How do you grip a surface where greasy and charged side chains sit side by side? This site on an archaeal acylphosphatase mixes aromatic and aliphatic residues with lysines, arginines and exposed loop backbone, so an antibody has to cover the nonpolar parts without leaving buried polar groups unpartnered. All structures and binding changes here are computed predictions, not measurements.

The target sequence is: MIRAHVIFEGKVQGVYFRAFVKKISDEMGINGWVKNLSDGNVEAVFEGEKDIVEKVIERCSTEHPRAIVRNTKISWEEPEHIIGFEIKY

The starting antibody Fv is: VH: QVQLPESGPRLVKPSETLSLTCSVSGEPVDSKDALNTWIRQHPGKGLEWIGNILGITFTIYSPSLKTRLTISIDTSKNQFYLRLNSATAADTAVYYCARGRLGETPGGEGQFVIEVWGQGTTVTVSS VL: DIVMTQSPLSLPVTPGEPASISCRSSQSLLDSNGENLLDWYLQKPGQSPQLLIYLGSNRASGVPDRFSGSGSGTYFTLKISRVEAEDVGVYYCMQIVHEQDTFGQGTKVEIK

Modelled complex:
């Protein structure tokens, strides 16, 4: 059980990116949240098994049909034991 | 000018699968920022959103229908599809396909505006 | 789930007079930047729906300025300053939160 704090940078707002992140996370059983930042980037938290969390981040960075993720910043943190995956507004 | 004729069987028996096709003309079905949508209208009732597809595989489904619902796209035929399993009389409705544009707003997820609607096709689910 | 409730459900009008339709949502429709994720559609008799107002207050292309949208958060109003015969039909509000697009029940506007 680990926690990743992630900033997705690039063309990631205005393209349903947060809904995509939630879809991938729910499919792979990863808990956390995702929200838009005022600077145009997307912030997310992922909690789960390390290899699954890393795969979720990879899929979110590469598989969206419209988003362009130019950079992904990852910080590893102590888990907070979040239940479910939520889009924050 | 974009047109969205719906096609498919107008009578479906209970427990069978309701299947509809939306043929997109005037632009590619997967054109940039296009959001392909299914909406239905029950007899004498209001509009009910069914689901969207963005790109080829990114679907968003109404929670009340998602366990029975598949929306898909075929770029070679320029079509997108509705498939609703285990039909019941409650699925009797006029079904519309529609296209919207997912635009950008500052800090928002995107502006979804339905710009073009099909003419609608009536599907009756009856024994 | 977000529930959209329109009032009134039926609105008989006299041409030349104003009309007002309300829409309430069970959750706030504000996004993180204060935009209201709510649209209005009109379905004229025998026609498919058409966009009238988007993001709470913006008129779609070709929509006359007698139509206006207002409100914020959970309560929204569509106003017609002077009803014309061509304005009859069913008016729907729609919330556009990305996972749960939801229409109101509709308000039928007709000439009395």
């Amino acid at each position: 059980m680990i926690r990743a704090h992630v900033i997705f940078e690039g063309k990631v707002q205005g393209v349903y990116f947060r809904a995509f992140v939630k879809k991938i996370s729910d499919e792979m059983g990863i808990n956390g949240w995702v929200k838009n930042l005022s600077d145009g980037n997307v912030e997310a938290v992922f909690e789960g098994e390390k290899d699954i969390v890393e795969k979720v981040i990879e899929r979110c960075s590469t598989e969206h049909p419209r988003a362009i993720v130019r950079n992904t910043k990852i910080s590893w943190e102590e888990p907070e034991h979040i239940i479910g995956f939520e889009i924050k507004y | 000018q974009v047109q969205l004729p719906e096609s498919g069987p107008r009578l479906v028996k209970p427990s069978e699968t309701l299947s509809l096709t939306c043929s997109v003309s005037g632009e590619p079905v997967d054109s940039k920022d296009a959001l392909n949508t299914w909406i239905r209208q029950h007899p004498g009732k209001g509009l009910e959103w069914i689901g969207n597809i963005l790109g080829i595989t990114f679907t968003i489904y109404s929670p009340s229908l998602k366990t029975r619902l598949t929306i898909s796209i075929d770029t070679s035929k320029n079509q997108f599809y509705l498939r609703l399993n285990s039909a019941t009389a409650a699925d009797t409705a006029v079904y519309y396909c529609a296209r919207g544009r997912l635009g950008e707003t500052p800090g928002g997820e995107g502006q979804f505006v339905i710009e073009v609607w099909g003419q609608g096709t009536t599907v009756t689910v009856s024994s | 789930d977000i529930v959209m409730t329109q009032s009134p459900l039926s609105l008989p009008v006299t041409p030349g007079e104003p009309a007002s339709i309300s829409c309430r949502s069970s959750q706030s429709l504000l996004d993180s930047n204060g935009e209201n994720l709510l649209d209005w559609y009109l379905q004229k008799p025998g026609q498919s729906p058409q966009l009238l107002i988007y993001l709470g207050s913006n008129r779609a292309s070709g929509v006359p300025d007698r139509f206006s949208g207002s409100g914020s958060g959970t309560y929204f109003t569509l106003k017609i300053s002077r009803v014309e015969a061509e304005d009859v039909g069913v008016y729907y509000c729609m919330q556009i939160v990305h996972e749960q697009d939801t229409f109101g029940q509709g308000t039928k506007v007709e000439i009395k």

Numbering is sequential along each chain and follows no antibody scheme. Binder residues are labelled heavy or light, and the rest belong to the target. Each mutant is made from the parent sequence, meaning the best design so far.

Changing heavy glycine 107 to serine, in CDR-H3, gives a mutant predicted to match the parent sequence. Neither residue makes a lasting contact with the target, so the hydroxyl appears to have nothing to work with. Glycine stays.

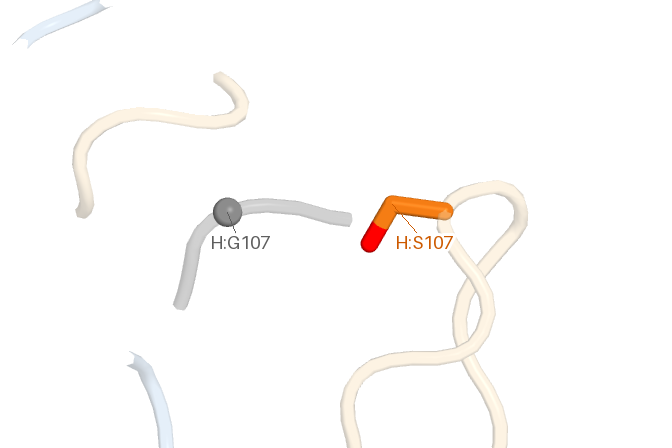
Heavy glycine 107 to serine has no target residue near enough to draw; close-ups show the old side chain in gray, the new in orange and target residues in blue. Each close-up shows one of several predicted models, with close polar atoms joined by dashes; the text goes by what most predictions agree on, which may be fewer bonds.

With light serine 32 to threonine, in CDR-L1, the binder should hold the target about as avidly as before. Serine has no persistent partner, whereas threonine hydrogen-bonds to Gln13 and the Leu37 backbone and rests against Asn36, Leu37 and Ser38. The added contacts bring no evident benefit, and the substitution is dropped.

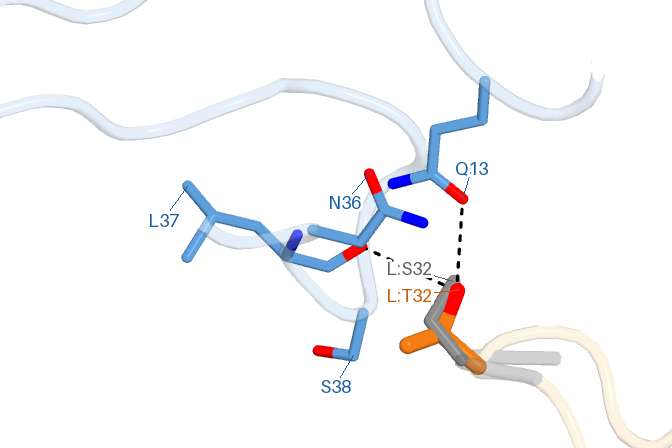
Light serine 32 to threonine is shown with target Gln13, Asn36, Leu37 and Ser38.

If you change heavy glycine 108 to serine, the prediction is essentially no difference in binding. This CDR-H3 position has no stable contact with either residue in place, and the parent sequence stands.

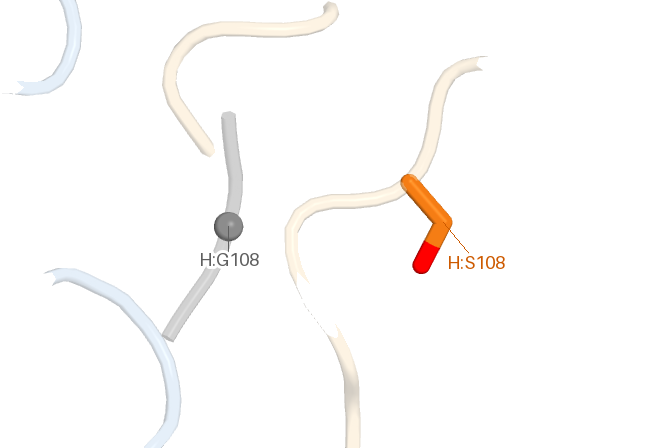
Heavy glycine 108 to serine is shown with no target residue close enough to draw.

Given heavy leucine 102 to isoleucine and heavy glutamate 109 to glutamine, both in CDR-H3, expected binding is about the same. Leucine's contact with Val15 fades to a graze of Gly14 and Val15, while glutamine settles against Gln13, which glutamate only brushes. A small loss may offset a small gain. The pair is not kept.

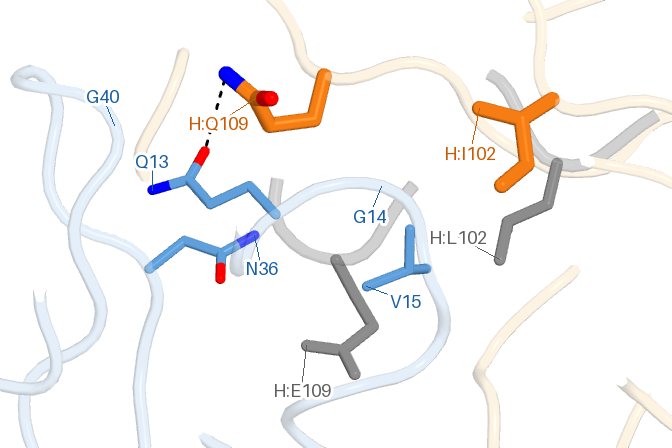
Heavy leucine 102 to isoleucine and glutamate 109 to glutamine appear with target Gln13, Gly14 and Val15.

For heavy phenylalanine 58 to valine with light glutamate 99 to aspartate, predicted affinity is lower. In the parent sequence, the CDR-H2 ring nestles among Tyr16, Ala19, Phe20, Lys23, His64 and Pro65, and the CDR-L3 glutamate lies against Ile87. Shorter side chains could lose either contact, but the mutant cannot be placed reliably, so the cause is uncertain. Both originals stay.

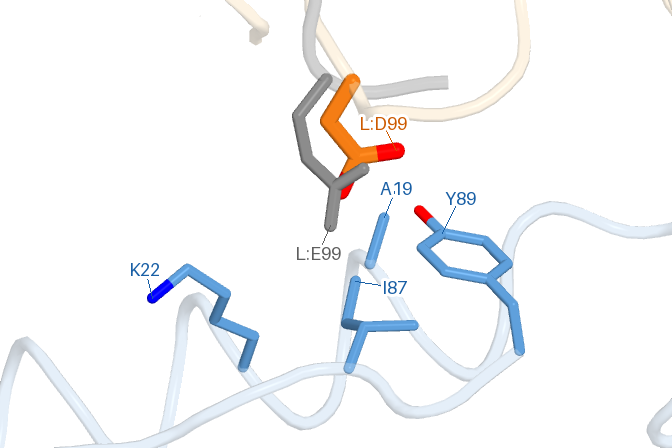
Light glutamate 99 to aspartate is overlaid on the earlier pose beside target Ala19, Lys22, Ile87 and Tyr89.

Heavy glycine 108 to proline is computed to perform on a par with the parent sequence. Proline finds no regular partner either, though the loop seems to tolerate its restricted backbone. Glycine is retained.

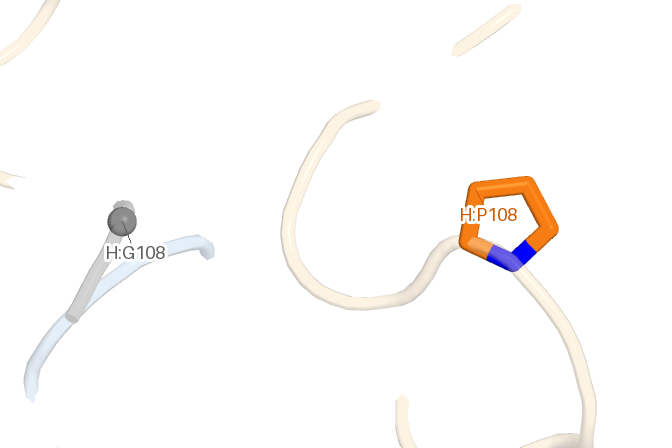
Heavy glycine 108 to proline has no target residue within drawing distance.

The mutant with heavy serine 31 to aspartate and heavy phenylalanine 58 to tyrosine is expected to bind less avidly. The CDR-H1 serine makes a backbone hydrogen bond to Arg66, and no trustworthy pose shows what becomes of it. Tyrosine's hydroxyl might fit poorly in the ring's close surroundings, but the new charge could also be responsible. Neither is adopted.

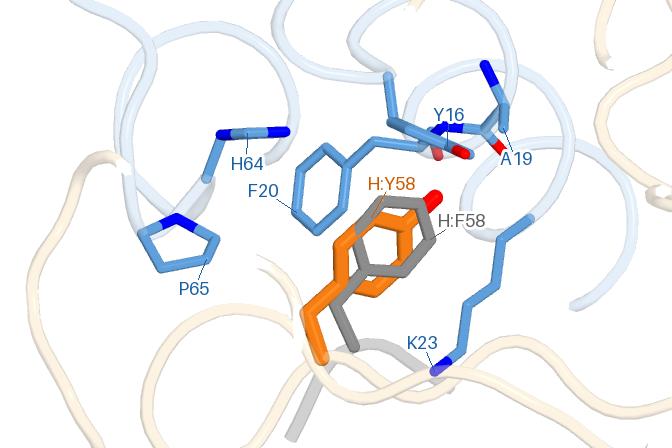
Heavy phenylalanine 58 to tyrosine is shown among target Tyr16, Ala19, Phe20, Lys23, His64 and Pro65.

Change heavy glutamate 104 to aspartate and heavy glutamate 109 to glutamine, and the binder is predicted to bind better. The shorter CDR-H3 acid keeps the salt bridge to Lys11, while glutamine skims Gly10 through Gln13 and Gly40. Aspartate may hold the ion pair with less flexibility to lose, but the contacts do not clearly explain the gain or assign it to one substitution. Both enter the parent sequence.

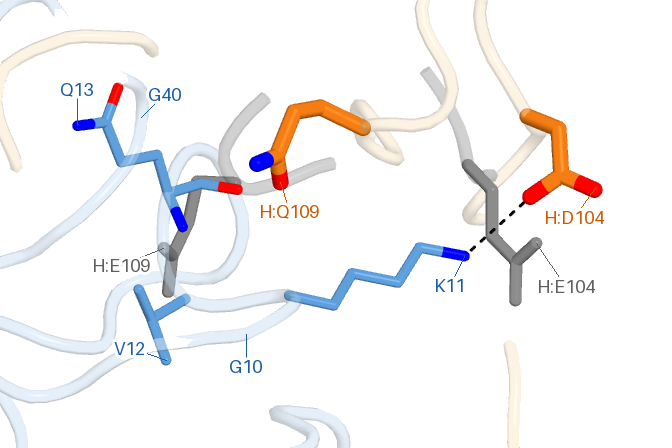
Heavy glutamate 104 to aspartate and glutamate 109 to glutamine appear with target Gly10, Lys11, Val12, Gln13 and Gly40.

With heavy aspartate 33 to glutamate in CDR-H1 and heavy isoleucine 60 to proline in CDR-H2, modelled binding is little altered. Either acid only grazes Arg66, and proline keeps isoleucine's contact with Tyr16. Neighbouring contacts shuffle, with heavy Leu54 trading Pro65 for Tyr16, and the parent sequence is unchanged.

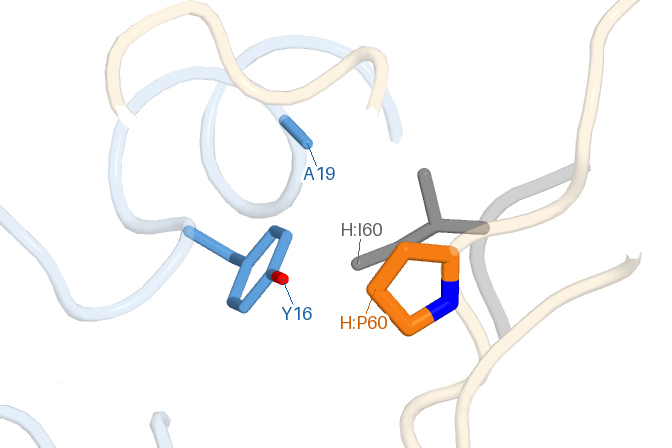
Heavy isoleucine 60 to proline is shown beside target Tyr16 and Ala19.

For heavy phenylalanine 58 to tryptophan, predicted affinity is far lower, and no dependable pose emerges. Here the substitution stands alone. The space between the target's helix and its His64 and Pro65 loop probably suits a phenyl ring but not the larger indole. A close fit would also be consistent with the mutants carrying valine and tyrosine. Phenylalanine stays.

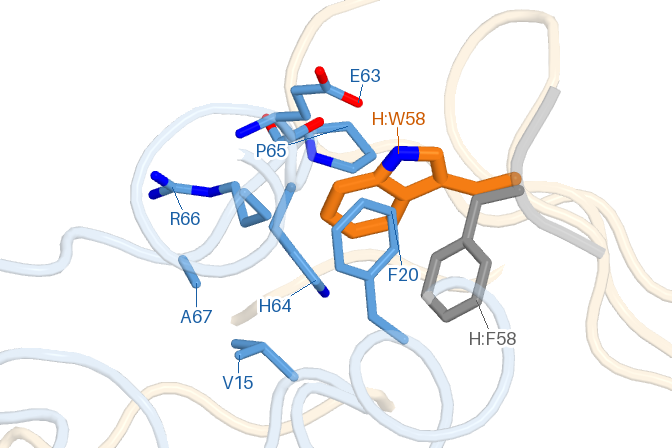
Heavy phenylalanine 58 to tryptophan is overlaid on the earlier pose near target Phe20, His64, Pro65 and Arg66.

Heavy isoleucine 60 to leucine comes out level with the parent sequence in the prediction. Leucine still leans on Tyr16 and also reaches Ala19, but is not carried forward. This position seems content with several nonpolar shapes.

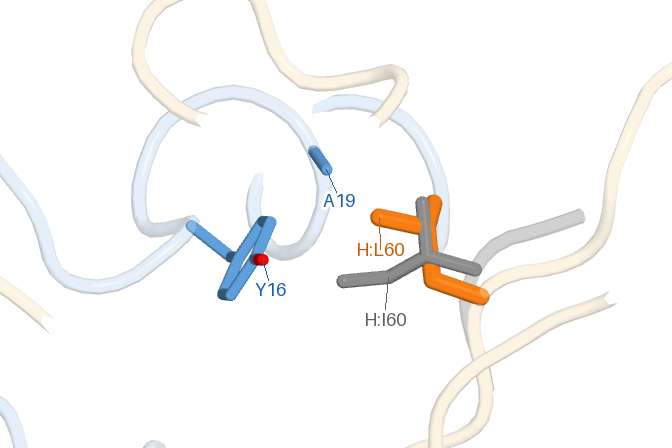
Heavy isoleucine 60 to leucine is shown beside target Tyr16 and Ala19.

A binder with heavy glycine 55 to tyrosine and heavy phenylalanine 112 to asparagine is expected to bind far less avidly. The CDR-H2 glycine sits just within reach of Pro65, and the CDR-H3 phenylalanine covers Val15 and Tyr16. Crowding at one site and lost hydrophobic cover at the other are plausible, though the mutant's placement is too uncertain to tell. Both are discarded.

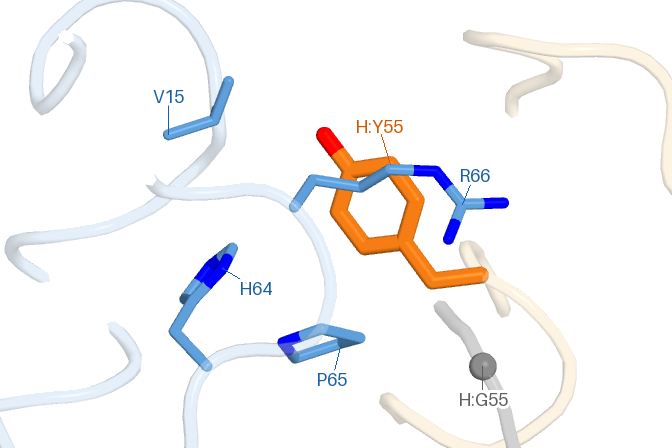
Heavy glycine 55 to tyrosine appears with target Val15, His64, Pro65 and Arg66.

If you change heavy glycine 110 to phenylalanine, the prediction is far better binding. Glycine merely brushes Gln13 and Gly14, whereas the ring lies against Lys11, Gly14, Val15 and Ile68. Heavy Gln109 also gains a hydrogen bond to the Gln13 backbone. CDR-H3 probably now buries a nonpolar patch that glycine leaves uncovered, and this mutant becomes the parent sequence.

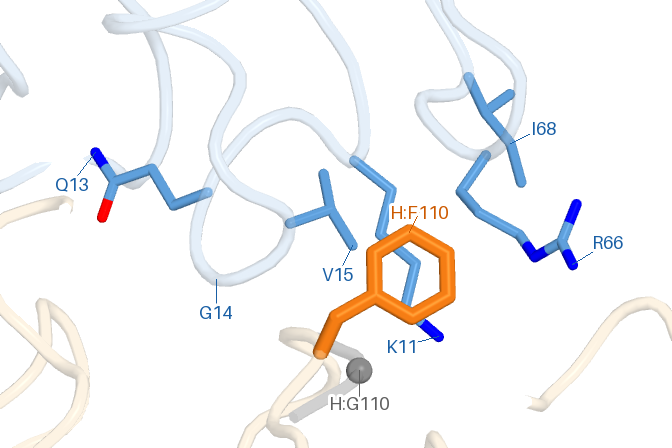
Heavy glycine 110 to phenylalanine is shown with target Lys11, Gln13, Gly14, Val15, Arg66 and Ile68.

Given light valine 97 to tyrosine, in CDR-L3, expected binding improves. Valine offers a backbone hydrogen bond to Arg18, while tyrosine hydrogen-bonds to Gln13 and rests on Gly14, whose lack of a side chain may let the ring approach closely. New hydrogen bonds join the heavy Gly108 backbone to Lys11, light His98 to Arg18 and light Glu99 to the Phe17 backbone. Some others disappear, including heavy Gln109's bond to Gln13. Tyrosine is carried forward.

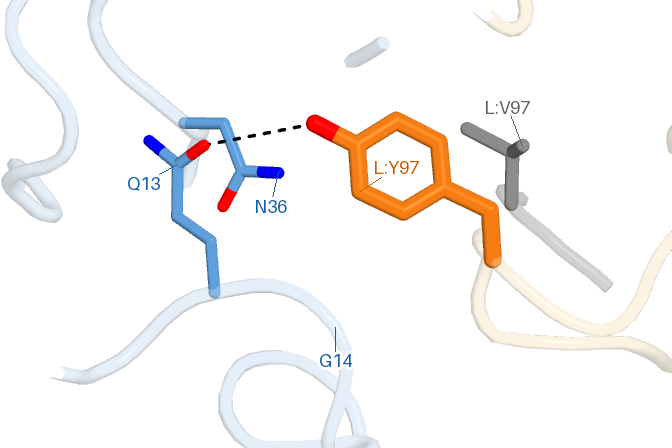
Light valine 97 to tyrosine is shown with target Gln13, Gly14 and Asn36.

For heavy leucine 102 to isoleucine alone, predicted affinity is lower. Leucine touches both Val15 and Arg66, but isoleucine keeps only Arg66, and several backbone hydrogen bonds go elsewhere. Branching nearer the backbone seems to cost the reach to Val15. That contact also weakens in the earlier paired mutant, where the second substitution or the different parent may mask the cost. Leucine stays.

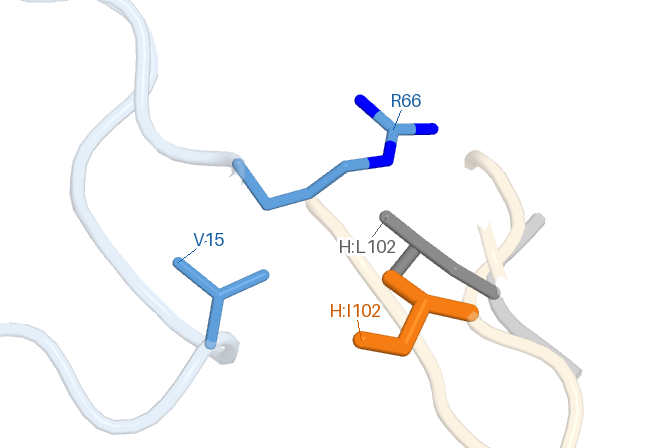
Heavy leucine 102 to isoleucine is shown with target Val15 and Arg66.

Heavy phenylalanine 112 to asparagine, by itself, is computed to underperform the parent sequence. Asparagine hydrogen-bonds to Tyr16 but gives up the ring's packing against Val15 and Tyr16. A polar bond apparently does not repay that lost burial, so phenylalanine is retained.

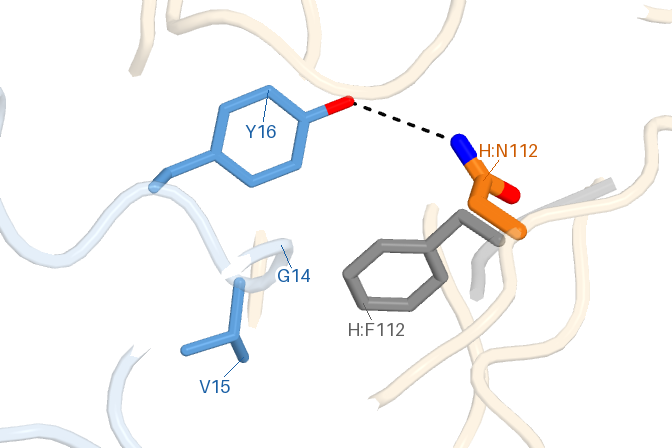
Heavy phenylalanine 112 to asparagine appears with target Gly14, Val15 and Tyr16.

The mutant with heavy leucine 35 to tryptophan and heavy phenylalanine 110 to tyrosine is predicted to bind much less avidly. The CDR-H1 leucine sits against Tyr16, which tryptophan hardly contacts despite its size. The new tyrosine keeps Lys11 and Val15 but loses Ile68. An ill-fitting indole, a hydroxyl near nonpolar surface, or both could be at fault. Neither is kept.

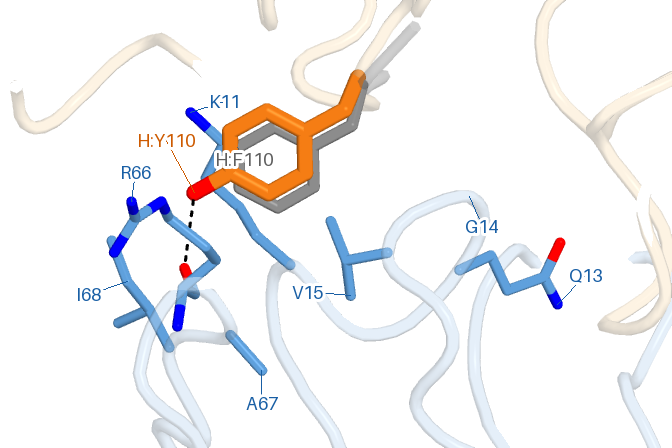
Heavy phenylalanine 110 to tyrosine is shown with target residues including Lys11, Val15 and Ile68.

Change heavy lysine 32 to arginine and light tyrosine 97 to aspartate, and binding is expected to worsen. The CDR-H1 backbone hydrogen bond to Arg66 survives. Aspartate still meets Gly14 and makes a backbone bond to Arg18, but the Gln13 bond is gone. Light His98 also loses its bond to Arg18, and light Glu99 its hold on Tyr16 and the Phe17 backbone. That points toward the light substitution without isolating it, and the parent sequence stands.

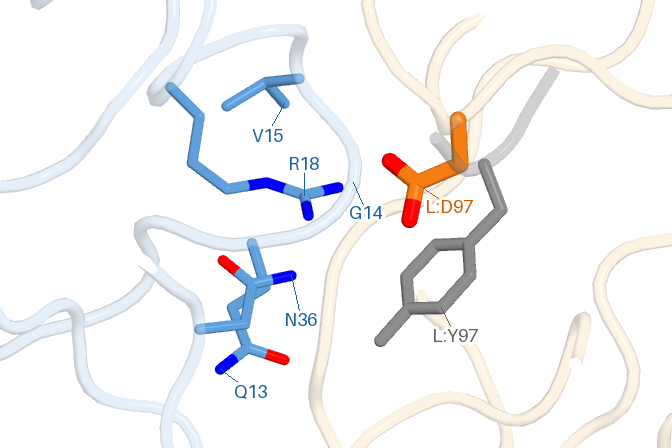
Light tyrosine 97 to aspartate appears with target Gln13, Gly14, Val15, Arg18 and Asn36.

The best design overall carries heavy Asp104, Gln109 and Phe110 with light Tyr97. It is predicted to bind far better than the start, with a confidently modelled interface.

Its sequence is: VH: QVQLPESGPRLVKPSETLSLTCSVSGEPVDSKDALNTWIRQHPGKGLEWIGNILGITFTIYSPSLKTRLTISIDTSKNQFYLRLNSATAADTAVYYCARGRLGDTPGGQFQFVIEVWGQGTTVTVSS VL: DIVMTQSPLSLPVTPGEPASISCRSSQSLLDSNGENLLDWYLQKPGQSPQLLIYLGSNRASGVPDRFSGSGSGTYFTLKISRVEAEDVGVYYCMQIYHEQDTFGQGTKVEIK

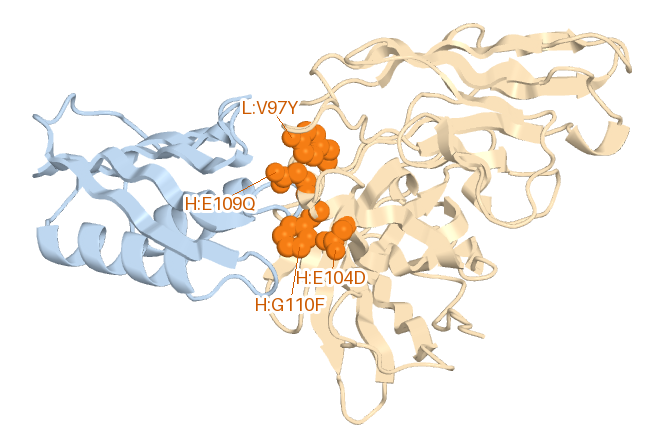
The final complex shows the target in pale blue, the binder in pale orange and side chains that differ from the start as orange spheres.

What the predictions favor is well-fitted nonpolar cover around Val15 and Tyr16. Use phenylalanine at heavy 58 between the helix and Pro65, at heavy 110 against Lys11, Val15 and Ile68, and at heavy 112 over Val15 and Tyr16, supported by leucines at heavy 35 and 102. Around that core, they favor aspartate at heavy 104 for Lys11 together with glutamine at heavy 109, and tyrosine at light 97 for Gln13 and Gly14. The modelled interface also pairs light Glu99 with Arg18 and the CDR-H1 backbone with Arg66.

Avoid resizing the ring at heavy 58, putting a small polar residue at heavy 112 or moving the branch at heavy 102. Tyrosine at heavy 58 or 110, bulk at heavy 35 or 55 and an acid at light 97 are suspect too, though that evidence comes only from paired substitutions. Heavy 60, 107 and 108 and light 32 tolerate the substitutions tried, with no predicted gain.